The target was the KEOPS complex Pcc1-like subunit, whose residues appear without a prefix: MTEIAVEYAAGNRLRSEAETARRLIDAYLGDRPDVDRVTLSPSGESVFCVSVEGDRIWCTDTREWIDSMEAVTAARRRLSELS

The starting design was an antibody Fv, with heavy (H:) and light (L:) chains each numbered sequentially: VH: QVQLVQSGAEVKKPGSSVKVSCKASGGTFSNNKFGWVRQAPGQGLEWVGSVSRRSGYTNYARKFQGRVTITADKSSNIAYMELTSLRFEDTAVYYCARIQSKQAKPSDLHLQFDIDVWGQGTTVTVSS VL: QSALTQPPSASGSPGQSVTISCTGTYNDLVGGGLFSWYQQHAGKVPKLMIFEVDKRNSGVPDRFSGSKSGNTASLTVSGLQAEDEADYYCSSFNILDMKFVFGGGTKLTVL

Modelled complex:
């Protein structure tokens, strides 16, 4: 069972974008038998990343639009590697 | 009007490497993804792979995994494709491609991408 | 790499309509099997003609139309003209892999 987390710098603007990414990942990957949960993880670092079992497998620049579907793709690839 | 200008033709020996550049000019769309498509003589279009400018995340066709590296410079609008361990069957025209979603709003889910701009192509010939 | 099947050739006389098919399997997770069509004249770079199944790209004449039924997309060229002679490629985008898939191409010959 695998945990997926959206890790983001604490702040109003990034929390909303992080929740959008979390919902999207959950919608596409959350029902898989190998996925336990999809969570938010606020961070003191200036990051926006997706982690699988604590390993950051995708990070992005947040000064422009955030491609949440790219995050899903990256998480899906990692899950395939673990199975 | 966005244009993609690629580096010039290359003649290479088997076993060597090639690095093709692609410079975007004339504007930038919100999801600056660069891709590469090749076409061997008399053959169809074949996907090579892509890179996201904002994240550096890459997607390579399985056939090229381990031999291709695609990168993008965040500040200069230049993308690169490097293909190593060249074989005779790598002889092809290599097109740079701008990959764009038609969704305009940052909050929209970007579910479909297309190639809306093609570079002029770079002919790579692998010959002994 | 082709998961999309196109006929290798199609032909028609000037003024007629020709339909090129493109059949594949698309994962139903995102986008619902959206297809695009590219035109390539001999010696030229490809050009996006149709996107999102049936939307014409800027500058594409309205005699080019797209449609879909199930997992089969169709490109119809009506009022066929000599300049329509080209190779036509369908494509789809696999959103889960962030990869394009191209059909093998159809050479359209105008009598």

All structures and outcomes were computed predictions for the binding interface, and none was measured.

The first variant had proline in place of H:Ser101, in CDR-H3. The starting design had no reliable docking arrangement, so the serine had no assignable contacts. The predicted effect on binding was unfavorable. The variant could not be placed reliably either, leaving no contacts to explain the difference, and the starting sequence remained the working design.

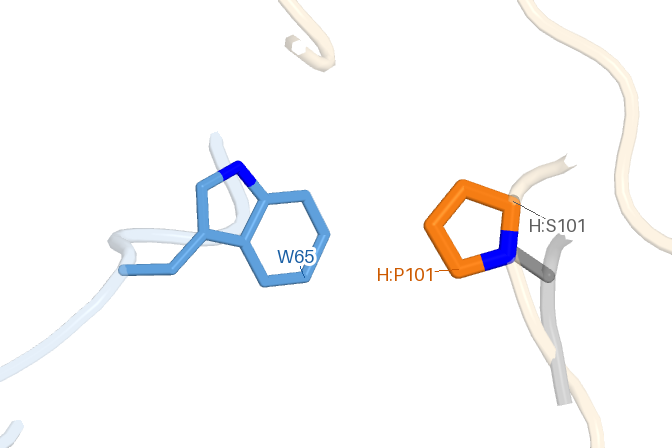
Proline in place of H:Ser101 beside target Trp65, with the old side chain gray, the new one orange and target residues blue, as in all close-ups. Dashes in these pictures mark polar contacts in a single prediction; the text follows the consensus of the predictions, so the two can differ.

The next variant had glycine in place of L:Met98, a CDR-L3 residue whose contacts were likewise undefined. The prediction was an improvement in binding. The complex now had a credible pose, in which the glycine only grazed Thr73 on a target helix. Since glycine has no side chain to contribute, the benefit probably came from removing bulk or freeing the backbone, letting the loop settle against the helix. This variant became the working design.

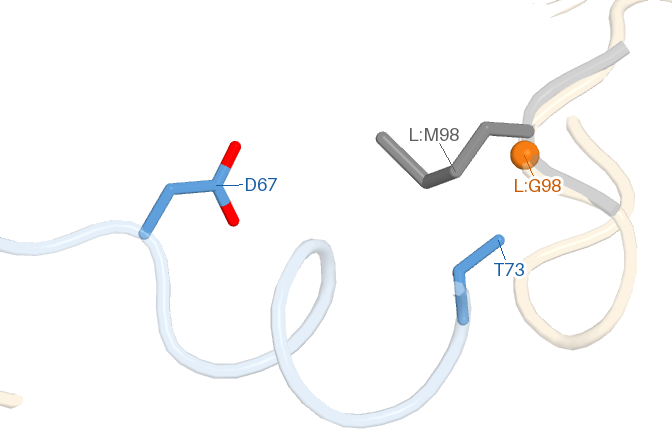
Glycine in place of L:Met98, with target Asp67 and Thr73.

In CDR-H2, phenylalanine was tested in place of H:Ser55, which lay against the strand residues Trp58 and Thr60 and hydrogen-bonded to Glu70. Given this replacement, the variant was expected to fall far short of the working design in binding. It no longer docked in a well-defined way. Phenylalanine cannot donate the side-chain hydrogen bond, and its ring may have been too large for the space between strand and helix.

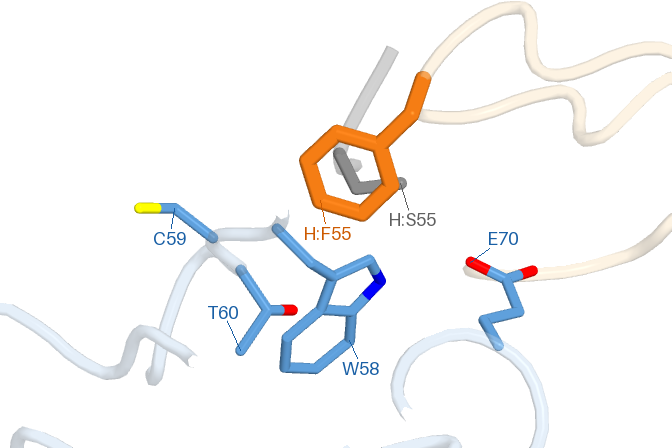
Phenylalanine in place of H:Ser55, with target Trp58, Cys59, Thr60 and Glu70.

Another variant put isoleucine in place of the same H:Ser55, with its contacts to Trp58, Thr60 and Glu70. Next to the working design, it was predicted to bind much worse. Again no dependable pose emerged. An aliphatic and an aromatic side chain had now fared alike, suggesting that the site needed small size, a hydroxyl for Glu70, or both. The serine was kept.

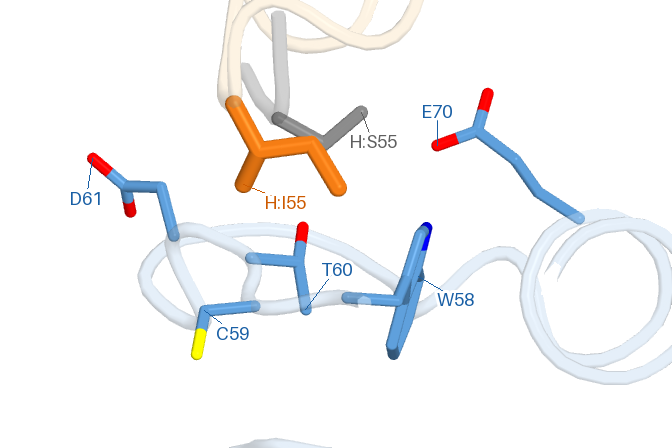
Isoleucine in place of H:Ser55, overlaid on the earlier design's pose, with target Trp58, Thr60, Asp61 and Glu70.

Arginine was then introduced in place of L:Gly31, a CDR-L1 residue with no persistent target contact. For the binder carrying it, the modelled association was strongly disfavored relative to the working design. The binding arrangement became uncertain, although the glycine had no direct interaction to lose. The loop may have depended on glycine's backbone freedom, or lacked room for a long, charged side chain.

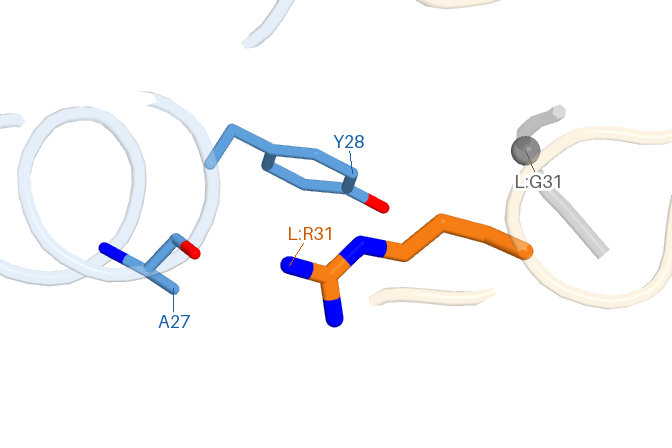
Arginine in place of L:Gly31, overlaid on the earlier design's pose, with target Ala27 and Tyr28.

One variant combined tyrosine in place of H:Lys33 (CDR-H1), glutamate in place of H:Thr58 (CDR-H2) and methionine in place of H:Pro106 (CDR-H3). The lysine had formed salt bridges with Asp67 and Glu70, the threonine's backbone had hydrogen-bonded to Arg77, and the proline had brushed Trp65. The computed effect on binding was highly unfavorable. No trustworthy pose remained, and the set was discarded. Removing the positive charge that paired with this acidic patch was a plausible cause, but it could not be separated from the other replacements.

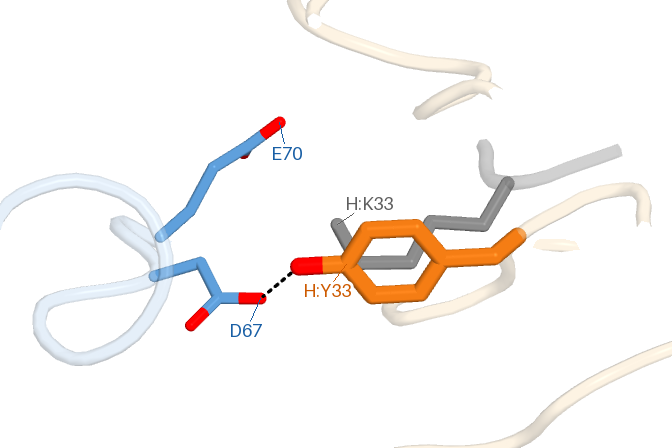
Tyrosine in place of H:Lys33, with target Asp67 and Glu70.

In CDR-L3, tryptophan was tested in place of L:Asp97, which formed a salt bridge with the helix residue Arg76. The prediction amounted to a large setback for binding. The variant could not be positioned on the target with any certainty. Exchanging a small carboxylate for a bulky, neutral ring removed the charge partner of Arg76 and may also have crowded the loop. The aspartate stayed.

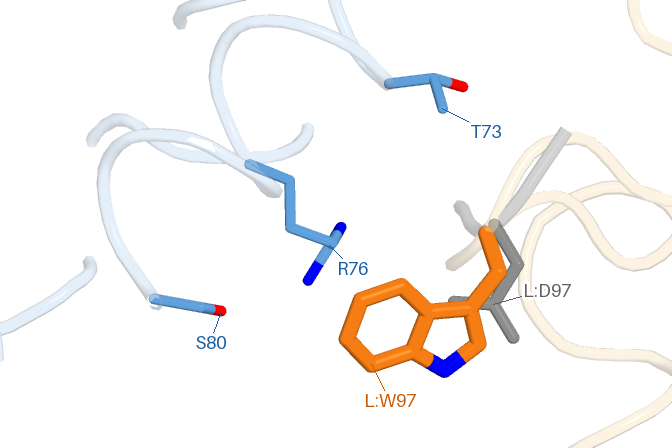
Tryptophan in place of L:Asp97, with target Thr73, Arg76 and Ser80.

The next variant had tyrosine in place of H:Phe113, a CDR-H3 residue in only marginal contact with the loop residues Trp65 and Asp67. It was expected to surpass the working design in binding the target. The tyrosine hydrogen-bonded to Asp67 and packed against Asp67 and Met69. Elsewhere, L:Ile95 gained contact with Val72, while H:His110 lost its packing on Trp65. The added hydroxyl probably suited a spot where an acidic group adjoins a hydrophobic one, giving the ring a polar anchor. This variant became the working design.

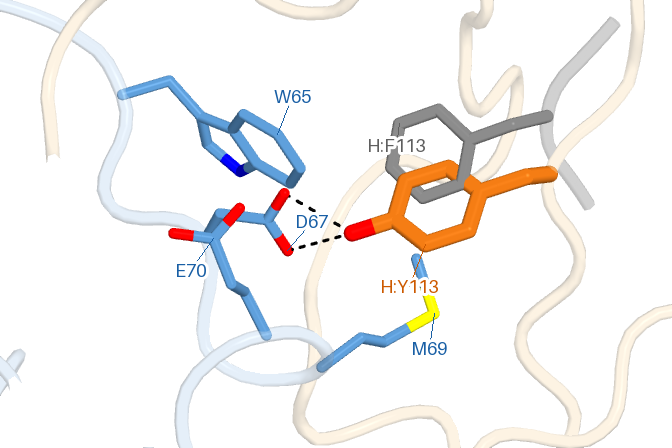
Tyrosine in place of H:Phe113, with target Trp65, Asp67, Met69 and Glu70.

Glutamate was then tried in place of L:Asp97, the salt-bridge partner of Arg76. Compared with the working design, this variant was predicted to bind about equally well. The glutamate kept the salt bridge. Set beside the tryptophan result, this suggested that negative charge mattered here and that an extra methylene was tolerated. The replacement was not adopted at this stage.

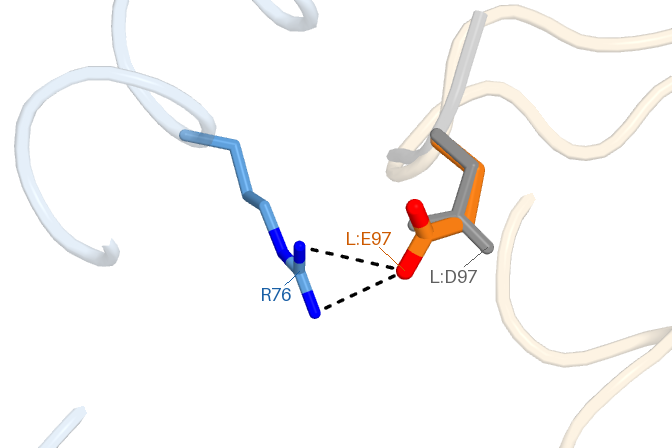
Glutamate in place of L:Asp97, with target Arg76.

A further variant carried asparagine in place of H:Arg54 (CDR-H2), together with aspartate in place of L:Asn94 and glutamate in place of L:Asp97 (both CDR-L3). The arginine had packed against Glu64, formed a salt bridge with it and hydrogen-bonded to the Trp65 backbone. L:Asn94 had no lasting contact, and L:Asp97 paired with Arg76. For this binder, the modelled association was strongly favored over that of the working design.

H:Asn54 kept the packing and the hydrogen bond but not the salt bridge, L:Asp94 made no stable contact, and L:Glu97 still paired with Arg76. H:Lys33 also lost its salt bridge to Asp67, so these contact changes did not explain the gain. Because the glutamate had been neutral alone, the benefit probably involved one or both of the other replacements, perhaps through a better fit of the compact asparagine against the target loop. All three were carried forward.

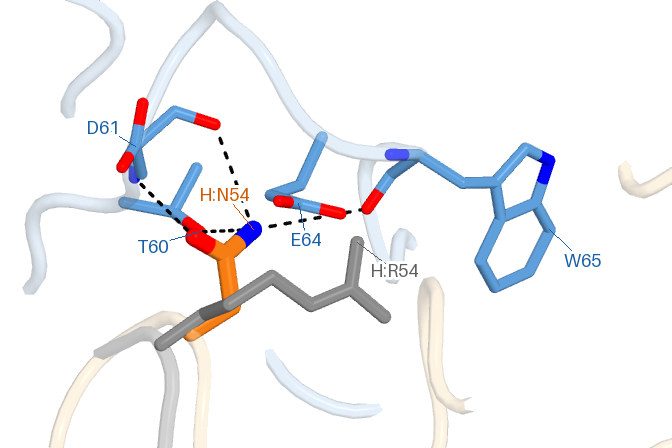
Asparagine in place of H:Arg54, with target Thr60, Asp61, Glu64 and Trp65.

In CDR-H3, isoleucine was tested in place of H:Leu111, which rested on Leu24 and Met69. The predicted effect on binding was roughly neutral. The isoleucine kept Met69 but traded Leu24 for Trp65 and Ser68, and H:Lys33 regained its salt bridge to Asp67. One hydrophobic side chain apparently served about as well as its isomer, and the working design was unchanged.

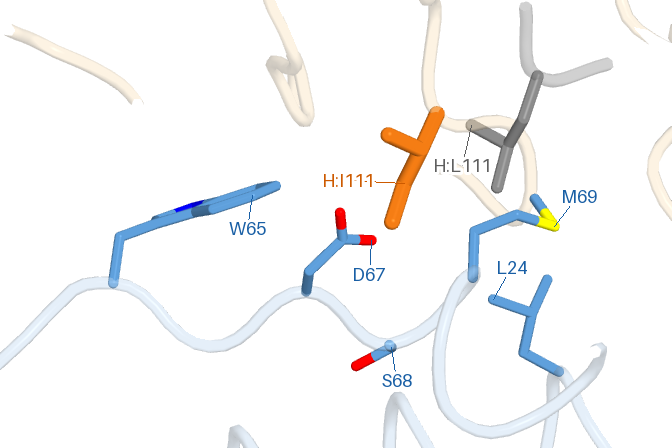
Isoleucine in place of H:Leu111, with target Leu24, Trp65, Asp67, Ser68 and Met69.

Another variant combined proline in place of H:Ser101 and phenylalanine in place of H:Leu111, both in CDR-H3, with histidine in place of L:Lys99 in CDR-L3. The serine had lightly touched Met69, the leucine had packed on Leu24 and Met69, and the lysine had no consistent contact. Overall, the prediction was an improvement in binding.

H:Pro101 packed against Trp65, H:Phe111 retained Met69 but not Leu24, and L:His99 made no regular contact. H:Tyr113 gained a hydrogen bond to the Glu70 backbone, while the framework residue H:Arg62 came close to the like-charged Arg76. Proline rings pack well on aromatic side chains, which may have helped, although no single replacement could be credited. The same proline had been unfavorable in the starting design, so its effect may have depended on the surrounding sequence. This variant became the working design.

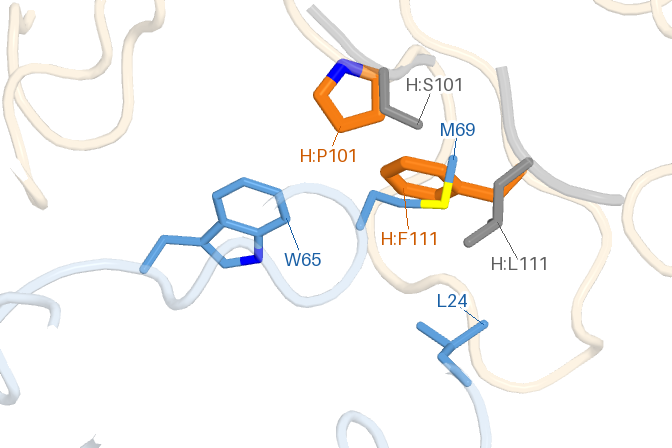
Phenylalanine in place of H:Leu111 and proline in place of H:Ser101, with target Leu24, Trp65 and Met69.

Valine was next placed in CDR-H3 instead of H:Leu109, which packed on the helix residue Ala27. The variant was expected to roughly equal the working design in binding. The valine packed on Tyr28 instead and hydrogen-bonded to it through its own backbone, and H:Arg62 was no longer close to Arg76. These changes brought no clear net gain, suggesting that either aliphatic residue could cover this hydrophobic helix face. The leucine was retained.

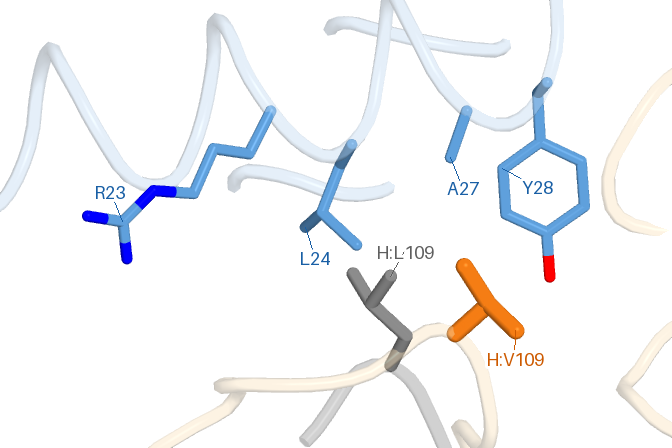
Valine in place of H:Leu109, with target Arg23, Leu24, Ala27 and Tyr28.

Methionine in place of H:Pro106 and phenylalanine in place of H:Leu109, both in CDR-H3, were then combined with leucine in place of L:Gly98 in CDR-L3. The proline had packed on Thr20 and Leu24, H:Leu109 had rested on Ala27, and the glycine had just reached Thr73. Next to the working design, this variant was predicted to bind far worse.

The methionine kept only Thr20. The phenylalanine packed on Leu24 and Ala27, with a hydrogen bond from its backbone to Tyr28, and L:Leu98 pressed against Met69, Glu70 and Thr73. H:Tyr113 lost both its Met69 packing and its bond to the Glu70 backbone, and the approach of H:Arg62 to Arg76 disappeared. Renewed bulk at L:98 may have displaced the tyrosine, consistent with the earlier benefit of glycine over methionine, but the CDR-H3 replacements could also have contributed. None was kept.

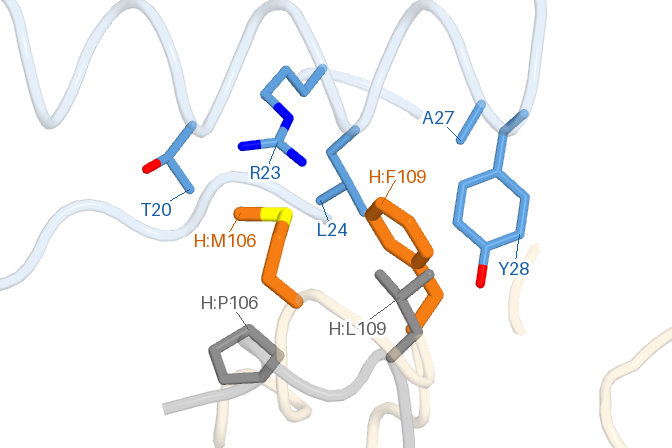
Methionine in place of H:Pro106 and phenylalanine in place of H:Leu109, with the old binder overlaid on the new pose, beside target Thr20, Leu24, Ala27 and Tyr28.

Isoleucine was also tested simultaneously in place of H:Tyr57 and H:Thr58 in CDR-H2 and L:Leu96 in CDR-L3. The tyrosine had packed against Trp58, Glu70, Ala74 and Arg77 and hydrogen-bonded to Arg77, as had the threonine's backbone. The leucine had packed on Tyr28 and Arg76, with a bond from its backbone to Arg76. For this binder, the computed association was heavily disfavored relative to the working design.

H:Ile57 reached only Trp58, H:Ile58 merely skimmed Arg77, and L:Ile96 kept the packing without the hydrogen bond. Nearby, H:Ser55 lost Thr60, while H:Asn54 lost its Glu64 packing and exchanged its backbone-to-backbone bond with Asp61 for other bonds to Thr60 and the Asp61 backbone. Isoleucine probably could not span strand and helix as tyrosine had, and its β-branching may have disturbed the backbone bonds to both arginines. The individual effects were unresolved, and the set was not retained.

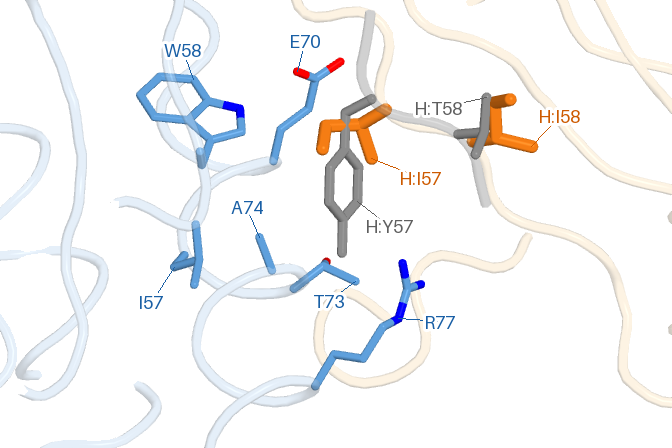
Isoleucine in place of H:Tyr57 and H:Thr58, with target Trp58, Glu70, Ala74 and Arg77.

The best design overall carried H:Asn54, H:Pro101, H:Phe111, H:Tyr113, L:Asp94, L:Glu97, L:Gly98 and L:His99. It had a well-defined modelled interface and was predicted to bind far better than the starting design.

Its sequence was: VH: QVQLVQSGAEVKKPGSSVKVSCKASGGTFSNNKFGWVRQAPGQGLEWVGSVSRNSGYTNYARKFQGRVTITADKSSNIAYMELTSLRFEDTAVYYCARIQPKQAKPSDLHFQYDIDVWGQGTTVTVSS VL: QSALTQPPSASGSPGQSVTISCTGTYNDLVGGGLFSWYQQHAGKVPKLMIFEVDKRNSGVPDRFSGSKSGNTASLTVSGLQAEDEADYYCSSFDILEGHFVFGGGTKLTVL

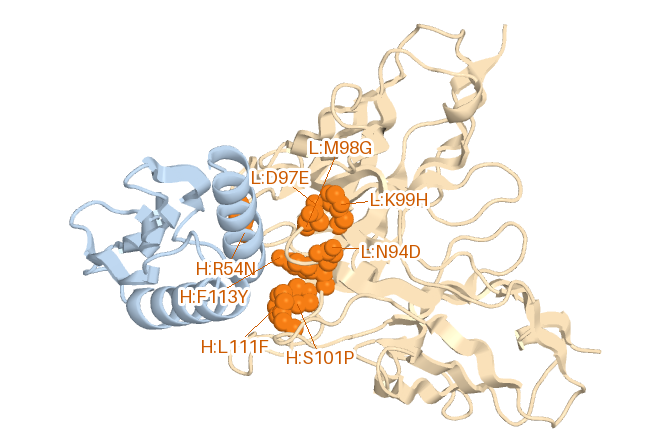
The whole final complex, with the target pale blue, the binder pale orange and side chains that differ from the start as orange spheres.

The predictions favored a binder that matched the charges along the target's Asp67–Arg77 stretch. H:Lys33 paired with Asp67 and Glu70, the hydroxyl-bearing H:Ser52 and H:Ser55 bonded to Glu70, and an acidic residue at L:97 met Arg76. Tyrosine suited the mixed polar and hydrophobic sites, with H:Tyr113 at Asp67 and Met69, and H:Tyr57 between Trp58 and Arg77. The backbones of H:Thr58, L:Ile95 and L:Leu96 bonded to the same helix, while H:Asn54 and the framework residue H:Lys74 engaged the loop at Asp61 and Glu64. Nonpolar side chains at H:101, H:106, H:109, H:111, L:30, L:95 and L:96 covered the patch formed by Leu24, Ala27, Tyr28, Trp65 and Met69, with some latitude at H:109 and H:111.

The predictions also favored keeping glycine at L:98 and L:31, and argued against larger hydrophobic residues at H:55 or tryptophan in place of the acid at L:97. Replacing H:Lys33, H:Tyr57, H:Thr58, H:Pro106 or L:Leu96 was disfavored as well, though these positions were changed only in combinations.